Researcher: The target is the bacterial ribonuclease VapC: MENRVVIDTSVFLAILLQENDAKQYRQALLDIHKALVSSATMVEMYIVVSHRLGAEGIILLNQMLASDLFEVKSVTPEQAEIAQNGYLRYGKGRDPAGLNFGDLFSYALAKQEDLPLLFKGFDFSKTDLQSAL

The starting binder is a nanobody: QVQLQESGGGSVQAGGSLRLSCVASGSTSGIYRFDWYRQAPGKQRELVAGINKDGKIFYGDFVKGRFTISRDNAKNTVYLQMDSLKPEDTAVYYCAAVSEDWILVFLRYWGHGTQVTVSS

The predicted pose of the binder on its target:
């Protein structure tokens, strides 16, 4: 069980889209006491969910985010500097990790808070972040 | 819905012990995890300990082996044994329960709290 983690867009999407591995991410969230979400990640989720699932997906996303499990964190100038460094080291087209624009905000928040990241896929596993899974 | 009732709070001198209990009632079959939180005046609520239905346990760093969480599933009860109490442990202690919900509402229920006061 983890006290506090940062959660990436990929986990929200795995759960909302009922991907094959949704159960393991739900189980991880049940064992987490607080999940930090970047406000930039929140914007990304609304855009992707609106596009892929429409209004019904947005209702589900809002219900999920209303839980006191989640704490939305503002993007700060310090995080922007961390994100820039993360892009230089791990960015798409520069490194096998291949972090895209949205990934950088989850990366920066996790680095700033010194917390593990809950994510799906291989991109973050090739970075210096600890996995929460 | 789930209702949580804490008991066992009170006043003790530093070095003393207390045992908190929290009884869950109502729709308890969906409860995945019990937690103890505490909140001192002027401070944010903080996690003390948690125990899930598989028996996996978490303790906050400040506990340092002084507290023990346990649960009795037959009684829907969670306990917090608090030993070697310090004045800085003075707070309202809250029981919380985390419910499983496939539709993604990670429901957390809160008790009313029980006061623990540790005198130097």
């Amino acid at each position: 069980m983890e006290n506090r983690v940062v959660i990436d867009t990929s986990v929200f999407l795995a759960i909302l889209l009922q991907e094959n591995d949704a159960k393991q991410y739900r189980q991880a969230l049940l064992d987490i006491h607080k999940a930090l979400v970047s406000s930039a990640t929140m914007v990304e989720m609304y855009i992707v969910v609106s596009h892929r699932l429409g209004a019904e997906g947005i209702i589900l996303l809002n219900q999920m985010l209303a839980s006191d499990l989640f704490e939305v964190k503002s993007v700060t100038p310090e995080q922007a500097e961390i994100a820039q460094n993360g892009y230089l080291r791990y960015g798409k087209g520069r490194d096998p990790a291949g972090l895209n624009f949205g990934d950088l905000f989850s990366y920066a928040l996790a680095k700033q808070e010194d917390l593990p990241l809950l994510f799906k896929g291989f991109d973050f596993s090739k970075t210096d972040l600890q996995s929460a899974l | 819905q789930v209702q949580l009732q804490e008991s066992g709070g009170g006043s003790v001198q530093a070095g003393g012990s207390l045992r908190l209990s929290c009884v869950a009632s109502g729709s308890t079959s969906g409860i995945y995890r019990f937690d103890w939180y505490r909140q001192a005046p002027g401070k944010q609520r903080e996690l003390v300990a948690g125990i899930n239905k598989d028996g996996k346990i978490f303790y906050g760093d400040f506990v340092k082996g002084r507290f023990t969480i346990s649960r009795d599933n037959a009684k829907n009860t969670v306990y917090l044994q608090m030993d070697s109490l310090k004045p800085e442990d003075t707070a309202v202690y809250y029981c919380a329960a985390v419910s499983e919900d496939w539709i993604l509402v990670f429901l957390r229920y809160w008790g009313h709290g029980t006061q623990v006061t540790v005198s130097s």

Where does it sit?

Modeller: Mainly on target helix residues R26, L29, L30 and D31, and on loops carrying M1, H33 and S67 to L69. Numbering runs sequentially along each chain, without an antibody scheme. All structures and outcomes here are computed, not measured.

Researcher: Binder R33 in CDR1 hydrogen-bonds to the backbone of target L30 and I32. In CDR3, V105 grazes target Q63, and F106 lies against target L29, L30, L69 and F70. Does R33F/V105T/F106L impair binding?

Modeller: Yes, severely, in the prediction. No reliable pose emerges. Phenylalanine cannot supply arginine's side-chain hydrogen bonds, though any of the swaps could be responsible.

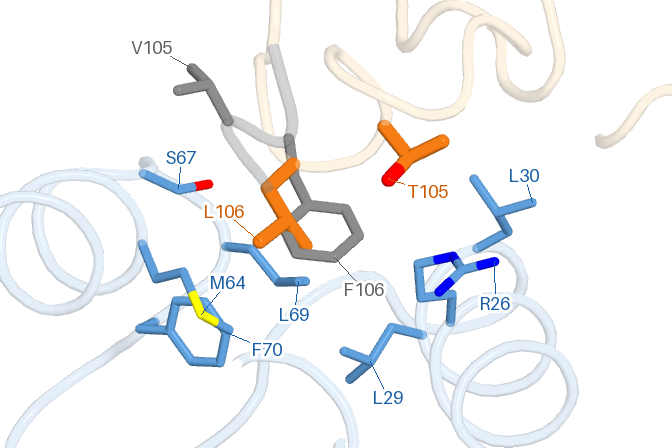
F106L and V105T near target L29, L30 and L69, with old side chains gray, new ones orange and target residues blue. Each close-up shows one of several predicted models, with close polar atoms joined by dashes; the text follows the consensus of the predictions, so the two can differ.

Researcher: In CDR3, E100 touches target L30, L104 brushes target I15, L16 and M64, and R108 forms a salt bridge with target D68. What happens with E100P/L104M/F106L/R108N?

Modeller: Predicted binding goes down. The pose shifts, M104 meets target R26, L29 and L30, and L106 retains only part of the hydrophobic patch. N108 hydrogen-bonds to target D68, but losing the charge pairing may contribute.

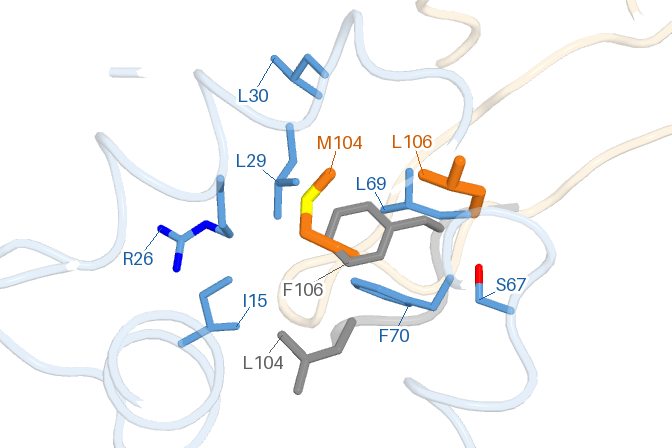
L104M and F106L with target R26, L29, L30 and L69.

Researcher: D35 in CDR1 just reaches target H33. Is D35W tighter, looser or the same?

Modeller: Looser, as modelled. The tryptophan only skims target I32, and neighbouring contacts rearrange. Its bulk may fit poorly, but the contacts give no clear explanation.

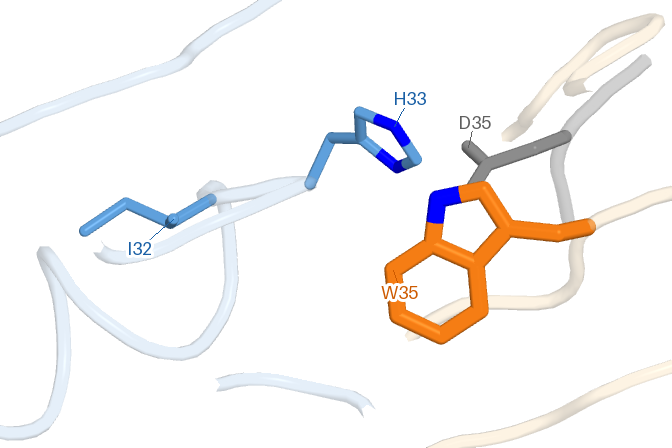
D35W beside target I32 and H33.

Researcher: Y32 in CDR1 rests on target L30 and hydrogen-bonds to target D31. How would Y32P/E100Y/R108P change the interaction?

Modeller: It is predicted to weaken greatly, leaving no dependable pose. Prolines remove the polar side chains at 32 and 108 and constrain both loops, which plausibly matters.

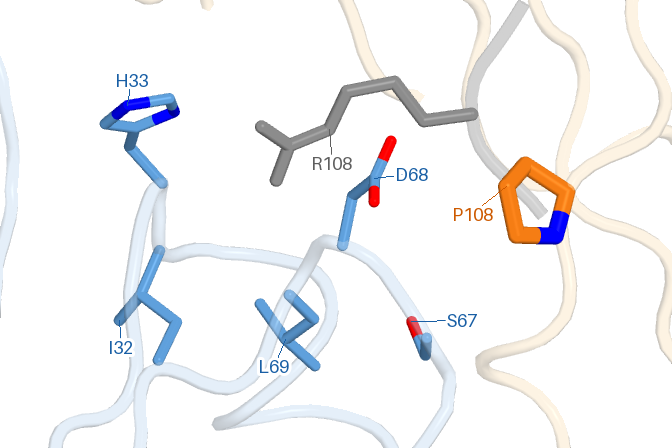
R108P near target H33, S67 and D68.

Researcher: I103 in CDR3 has no lasting target contact. Is I103Q a gain, loss or wash?

Modeller: A predicted wash. Glutamine only grazes target R26, so this position probably contributes little. The starting design remains the reference.

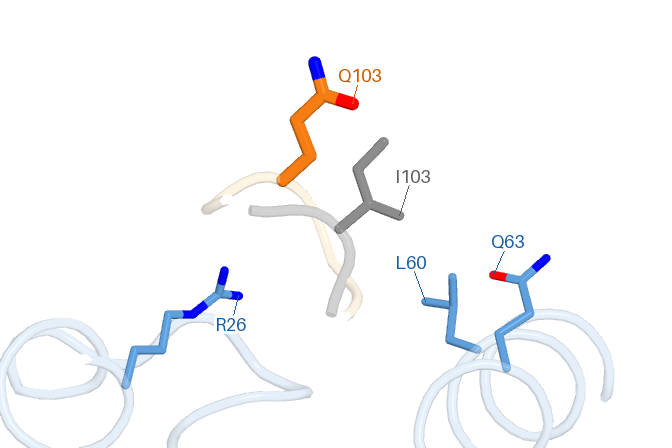
I103Q with target R26, L60 and Q63.

Researcher: N52 in CDR2 touches target M1 and hydrogen-bonds to target D31. Is R33M/N52F/L104V better, worse or the same?

Modeller: Far worse by prediction, with no settled pose. Hydrophobic side chains replace hydrogen-bond donors at 33 and 52, a possible cause.

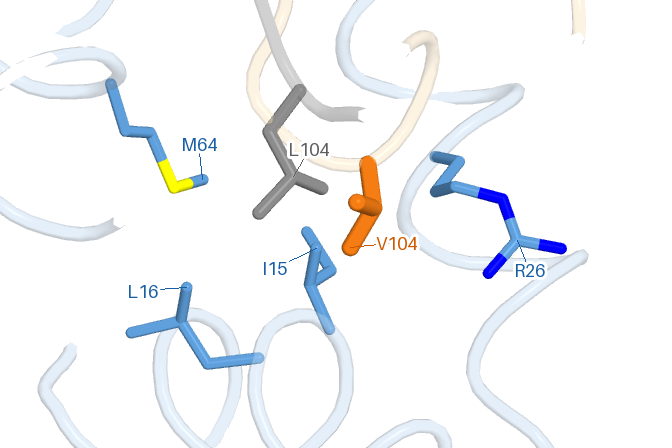
L104V near target I15, L16 and M64.

Researcher: Does L104G, removing that leucine's light touch on target I15, L16 and M64, impair binding?

Modeller: No, predicted binding is left intact. Glycine makes no steady contact and binder W102 leaves target R26, but binder E100 forms a salt bridge with that arginine. The leucine seems dispensable, though the reference stays unchanged.

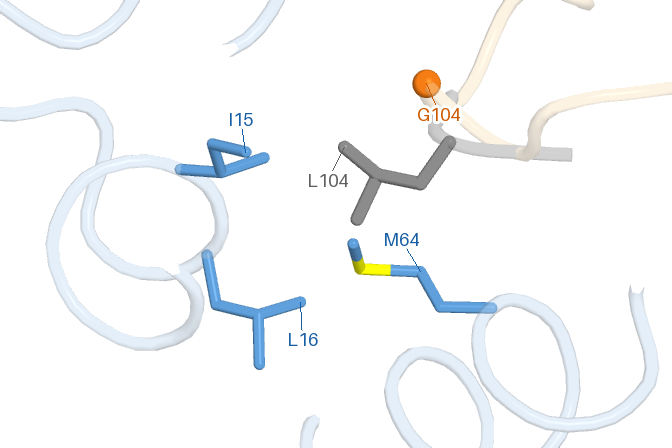
L104G with target I15, L16 and M64.

Researcher: I51 in CDR2 brushes target M1. What happens with Y32V/I51K/I103H/F106H?

Modeller: Binding likely falls sharply, and the model finds no convincing pose. Valine lacks tyrosine's hydroxyl, and histidine may be too polar for the patch facing 106, but these effects cannot be separated.

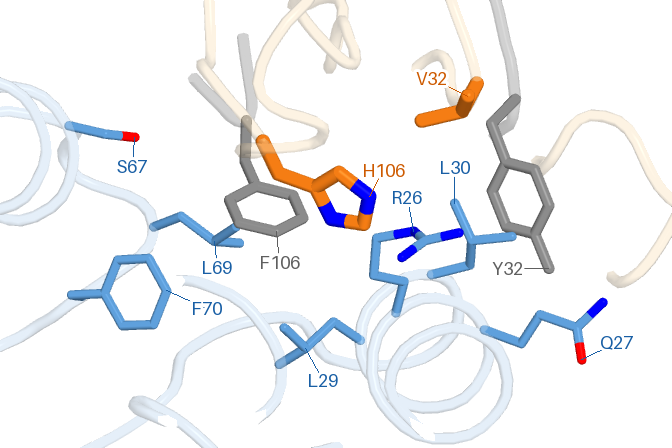
F106H and Y32V near target L29, L30 and F70.

Researcher: F58 in CDR2 contacts target M1 and N3, while W102 in CDR3 leans on target R26. Your verdict on Y32M/R33Y/F58S/W102E?

Modeller: Much looser, in the model, without a trustworthy pose. Changing both CDR1 residues that hydrogen-bond around target L30 to I32 is one plausible reason.

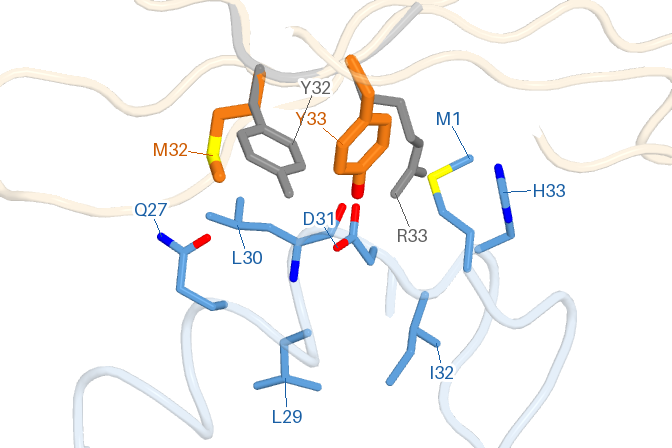
R33Y and Y32M laid onto the earlier pose, near target L30, D31 and I32.

Researcher: I57 in CDR2 grazes target M1, and S99 in CDR3 grazes target L30. How would I57L/S99L/I103Q/V105L change things?

Modeller: It is predicted to strengthen binding, and becomes the reference. L105 now lies against target R26 and L30, and binder F106 reaches target I15. L99 still only brushes the target, while L57 and Q103 make no steady contact. The longer side chain at 105 may improve packing, but it is not tested alone.

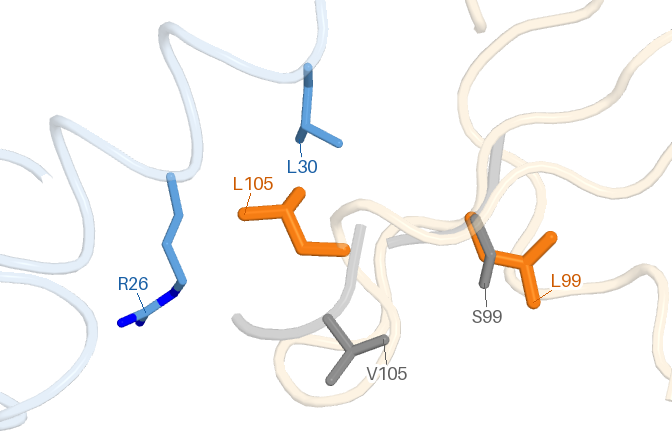
V105L and S99L by target R26 and L30, with the old binder laid onto the new pose.

Researcher: Binder Y32 and N52 both hydrogen-bond to target D31, F58 touches target N3, D31 and H33, and F106 spans target I15, L29, M64, L69 and F70. Y32W/N52H/F58L/F106L: gain, loss or wash?

Modeller: A large predicted loss. W32 and H52 still bond to target D31, but L58 keeps only target H33, and L106 covers target L29, L30 and L69. Reduced packing may contribute, though it hardly explains so large a drop.

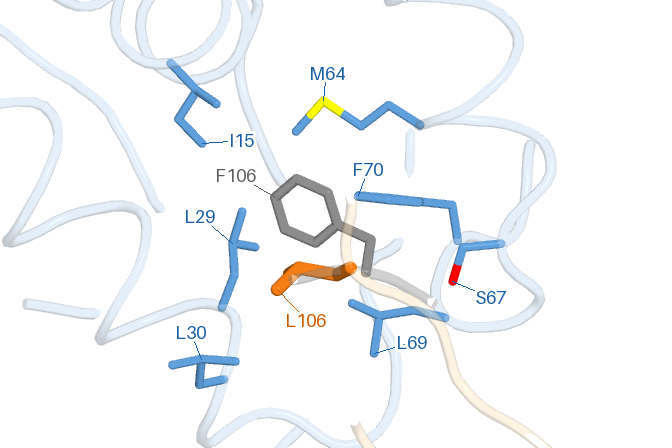
F106L among target I15, L29, M64 and F70.

Researcher: Here L105 sits on target R26 and L30, while R108 only skims target H33, D68 and their neighbours. How does Y32R/L105Q/R108H compare with the reference?

Modeller: Far worse, as computed, with no reliable pose. Losing both the tyrosine ring and the leucine may leave target L30 poorly covered.

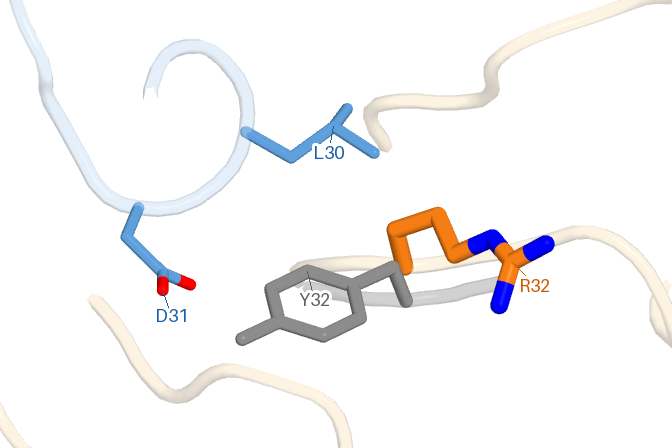
Y32R beside target L30 and D31.

Researcher: Does F106V, shrinking the side chain that reaches from target I15 to F70, impair binding?

Modeller: No, predicted binding improves, and this becomes the reference. Valine sits on target R26, L29 and L30. Binder Y32 gains a hydrogen bond to target Q27, R33 regains one to the backbone of target I32, and V98 meets target L30, although binder N52 releases target D31. A compact side chain may let the loops settle better against the helix.

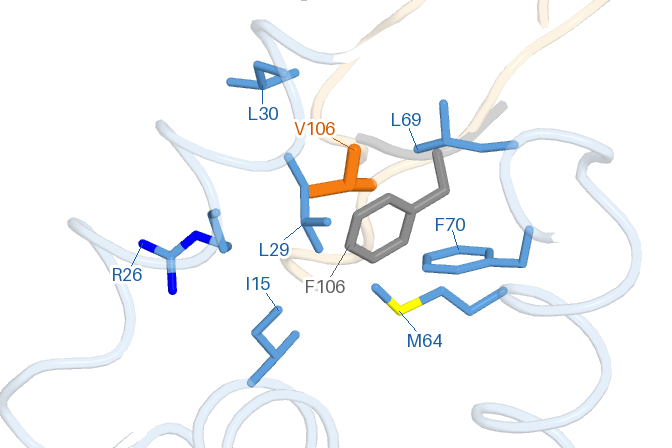
F106V with target R26, L29, L30 and F70.

Researcher: Binder E100 now pairs with target R26, F58 touches target H33, and R33 and R108 bond to the target's backbone. What happens with R33Y/F58N/E100Q/R108Q?

Modeller: Expected binding drops steeply, and no pose is convincing. Glutamine cannot keep the salt bridge, and both arginines are gone, so several losses may add up.

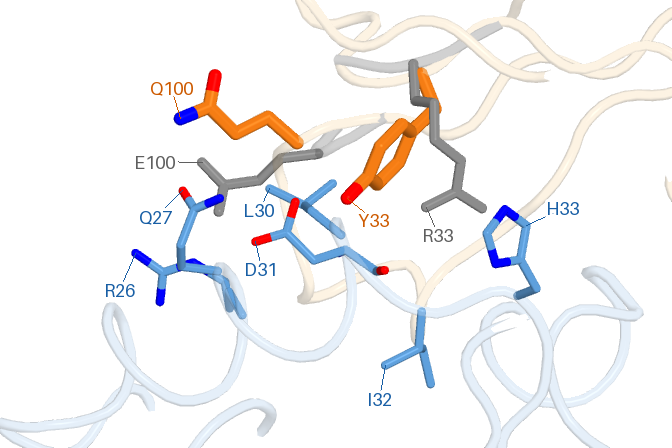
R33Y and E100Q laid onto the earlier pose, near target R26, L30 and I32.

Researcher: G30 in CDR1 and L57 lack steady contacts, while L104 now rests on target R26. Is G30Q/L57T/L104G tighter, looser or the same?

Modeller: Tighter, by prediction, making it the new reference. Q30 and T57 stay off the target, and G104 only brushes target I15 and R26. Binder R108 gains a salt bridge with target D68 and a backbone hydrogen bond to target S67. Glycine may let CDR3 relax, but it was neutral alone in the starting design, so the credit is uncertain.

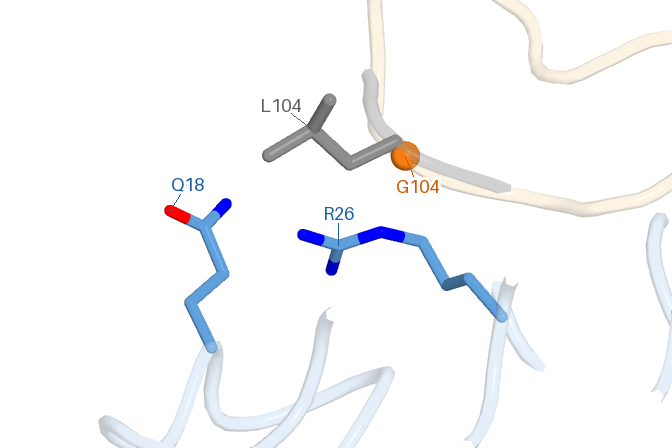
L104G near target Q18 and R26.

Researcher: Binder F58 now touches target M1, L105 touches target Q63, and R108 links target H33, S67 and D68. How would F58P/L105M/R108H change the interaction?

Modeller: It would weaken it, the model suggests. P58 makes only glancing contact, and M105 moves to target L60 and M64. H108 lies against target D68 and L69 without the salt bridge or hydrogen bonds, perhaps because histidine is shorter and mostly uncharged.

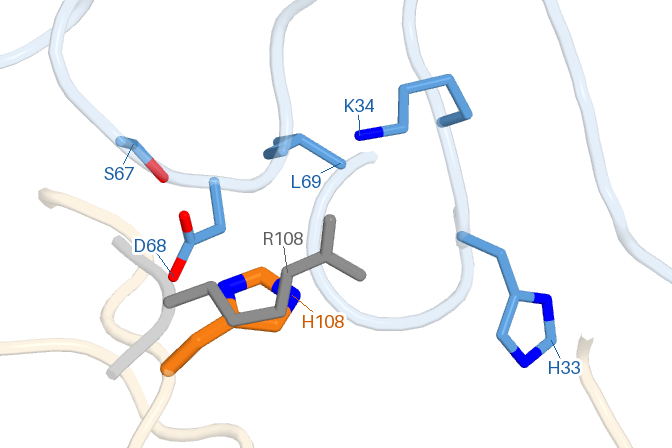
R108H with target H33, S67, D68 and L69.

Researcher: Binder Y32 bonds to target Q27 and D31, D35 grazes target H33, and Y59 in CDR2 grazes target M1. Y32N/D35S/Y59V: gain, loss or wash?

Modeller: A heavy predicted loss. N32 still touches target L30 but loses those hydrogen bonds, possibly for lack of reach. S35 and V59 make no steady contact.

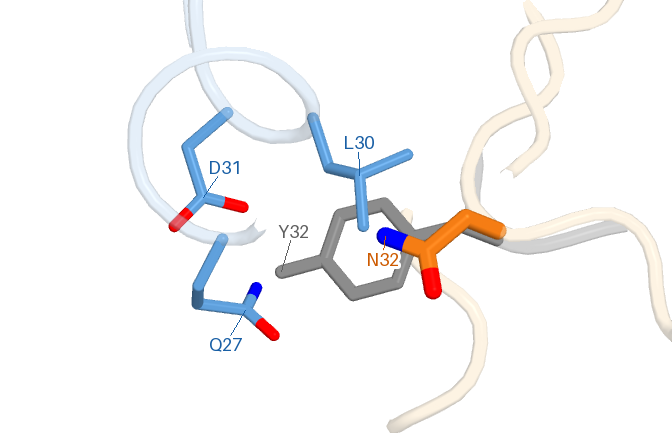
Y32N beside target Q27, L30 and D31.

Researcher: Which design comes out best overall?

Modeller: The one carrying G30Q/I57T/S99L/I103Q/L104G/V105L/F106V. It is predicted to bind far better than the start, with a confidently modelled interface: QVQLQESGGGSVQAGGSLRLSCVASGSTSQIYRFDWYRQAPGKQRELVAGINKDGKTFYGDFVKGRFTISRDNAKNTVYLQMDSLKPEDTAVYYCAAVLEDWQGLVLRYWGHGTQVTVSS

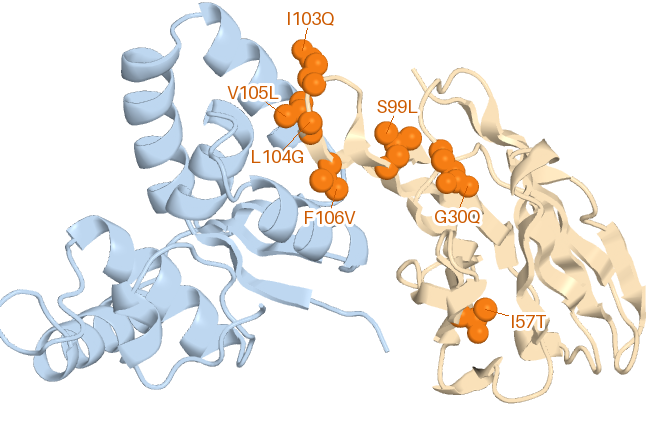
The final complex, with the target pale blue, the binder pale orange and changed side chains as orange spheres.

Researcher: What does this target want from a binder?

Modeller: The predictions favor hydrophobic cover on its helix, flanked by polar anchors. Binder V106 covers target R26, L29 and L30, helped by V98 at L30, while binder L105 and L107 meet target Q63. Valine at 106 is the only gain traced to a single swap.

For anchors, they favor tyrosine at binder 32 for target Q27 and D31, arginine at 33 for the target's backbone, glutamate at 100 for target R26, and arginine at 108 with framework W110 for target D68. Binder F58 and L47 add packing near the target's N-terminus.

They argue against tryptophan at binder 35 and against replacing binder Y32, R33, F58 or R108, although those replacements always came with other swaps. Binder positions 103 and 104 appear not to need hydrophobic side chains.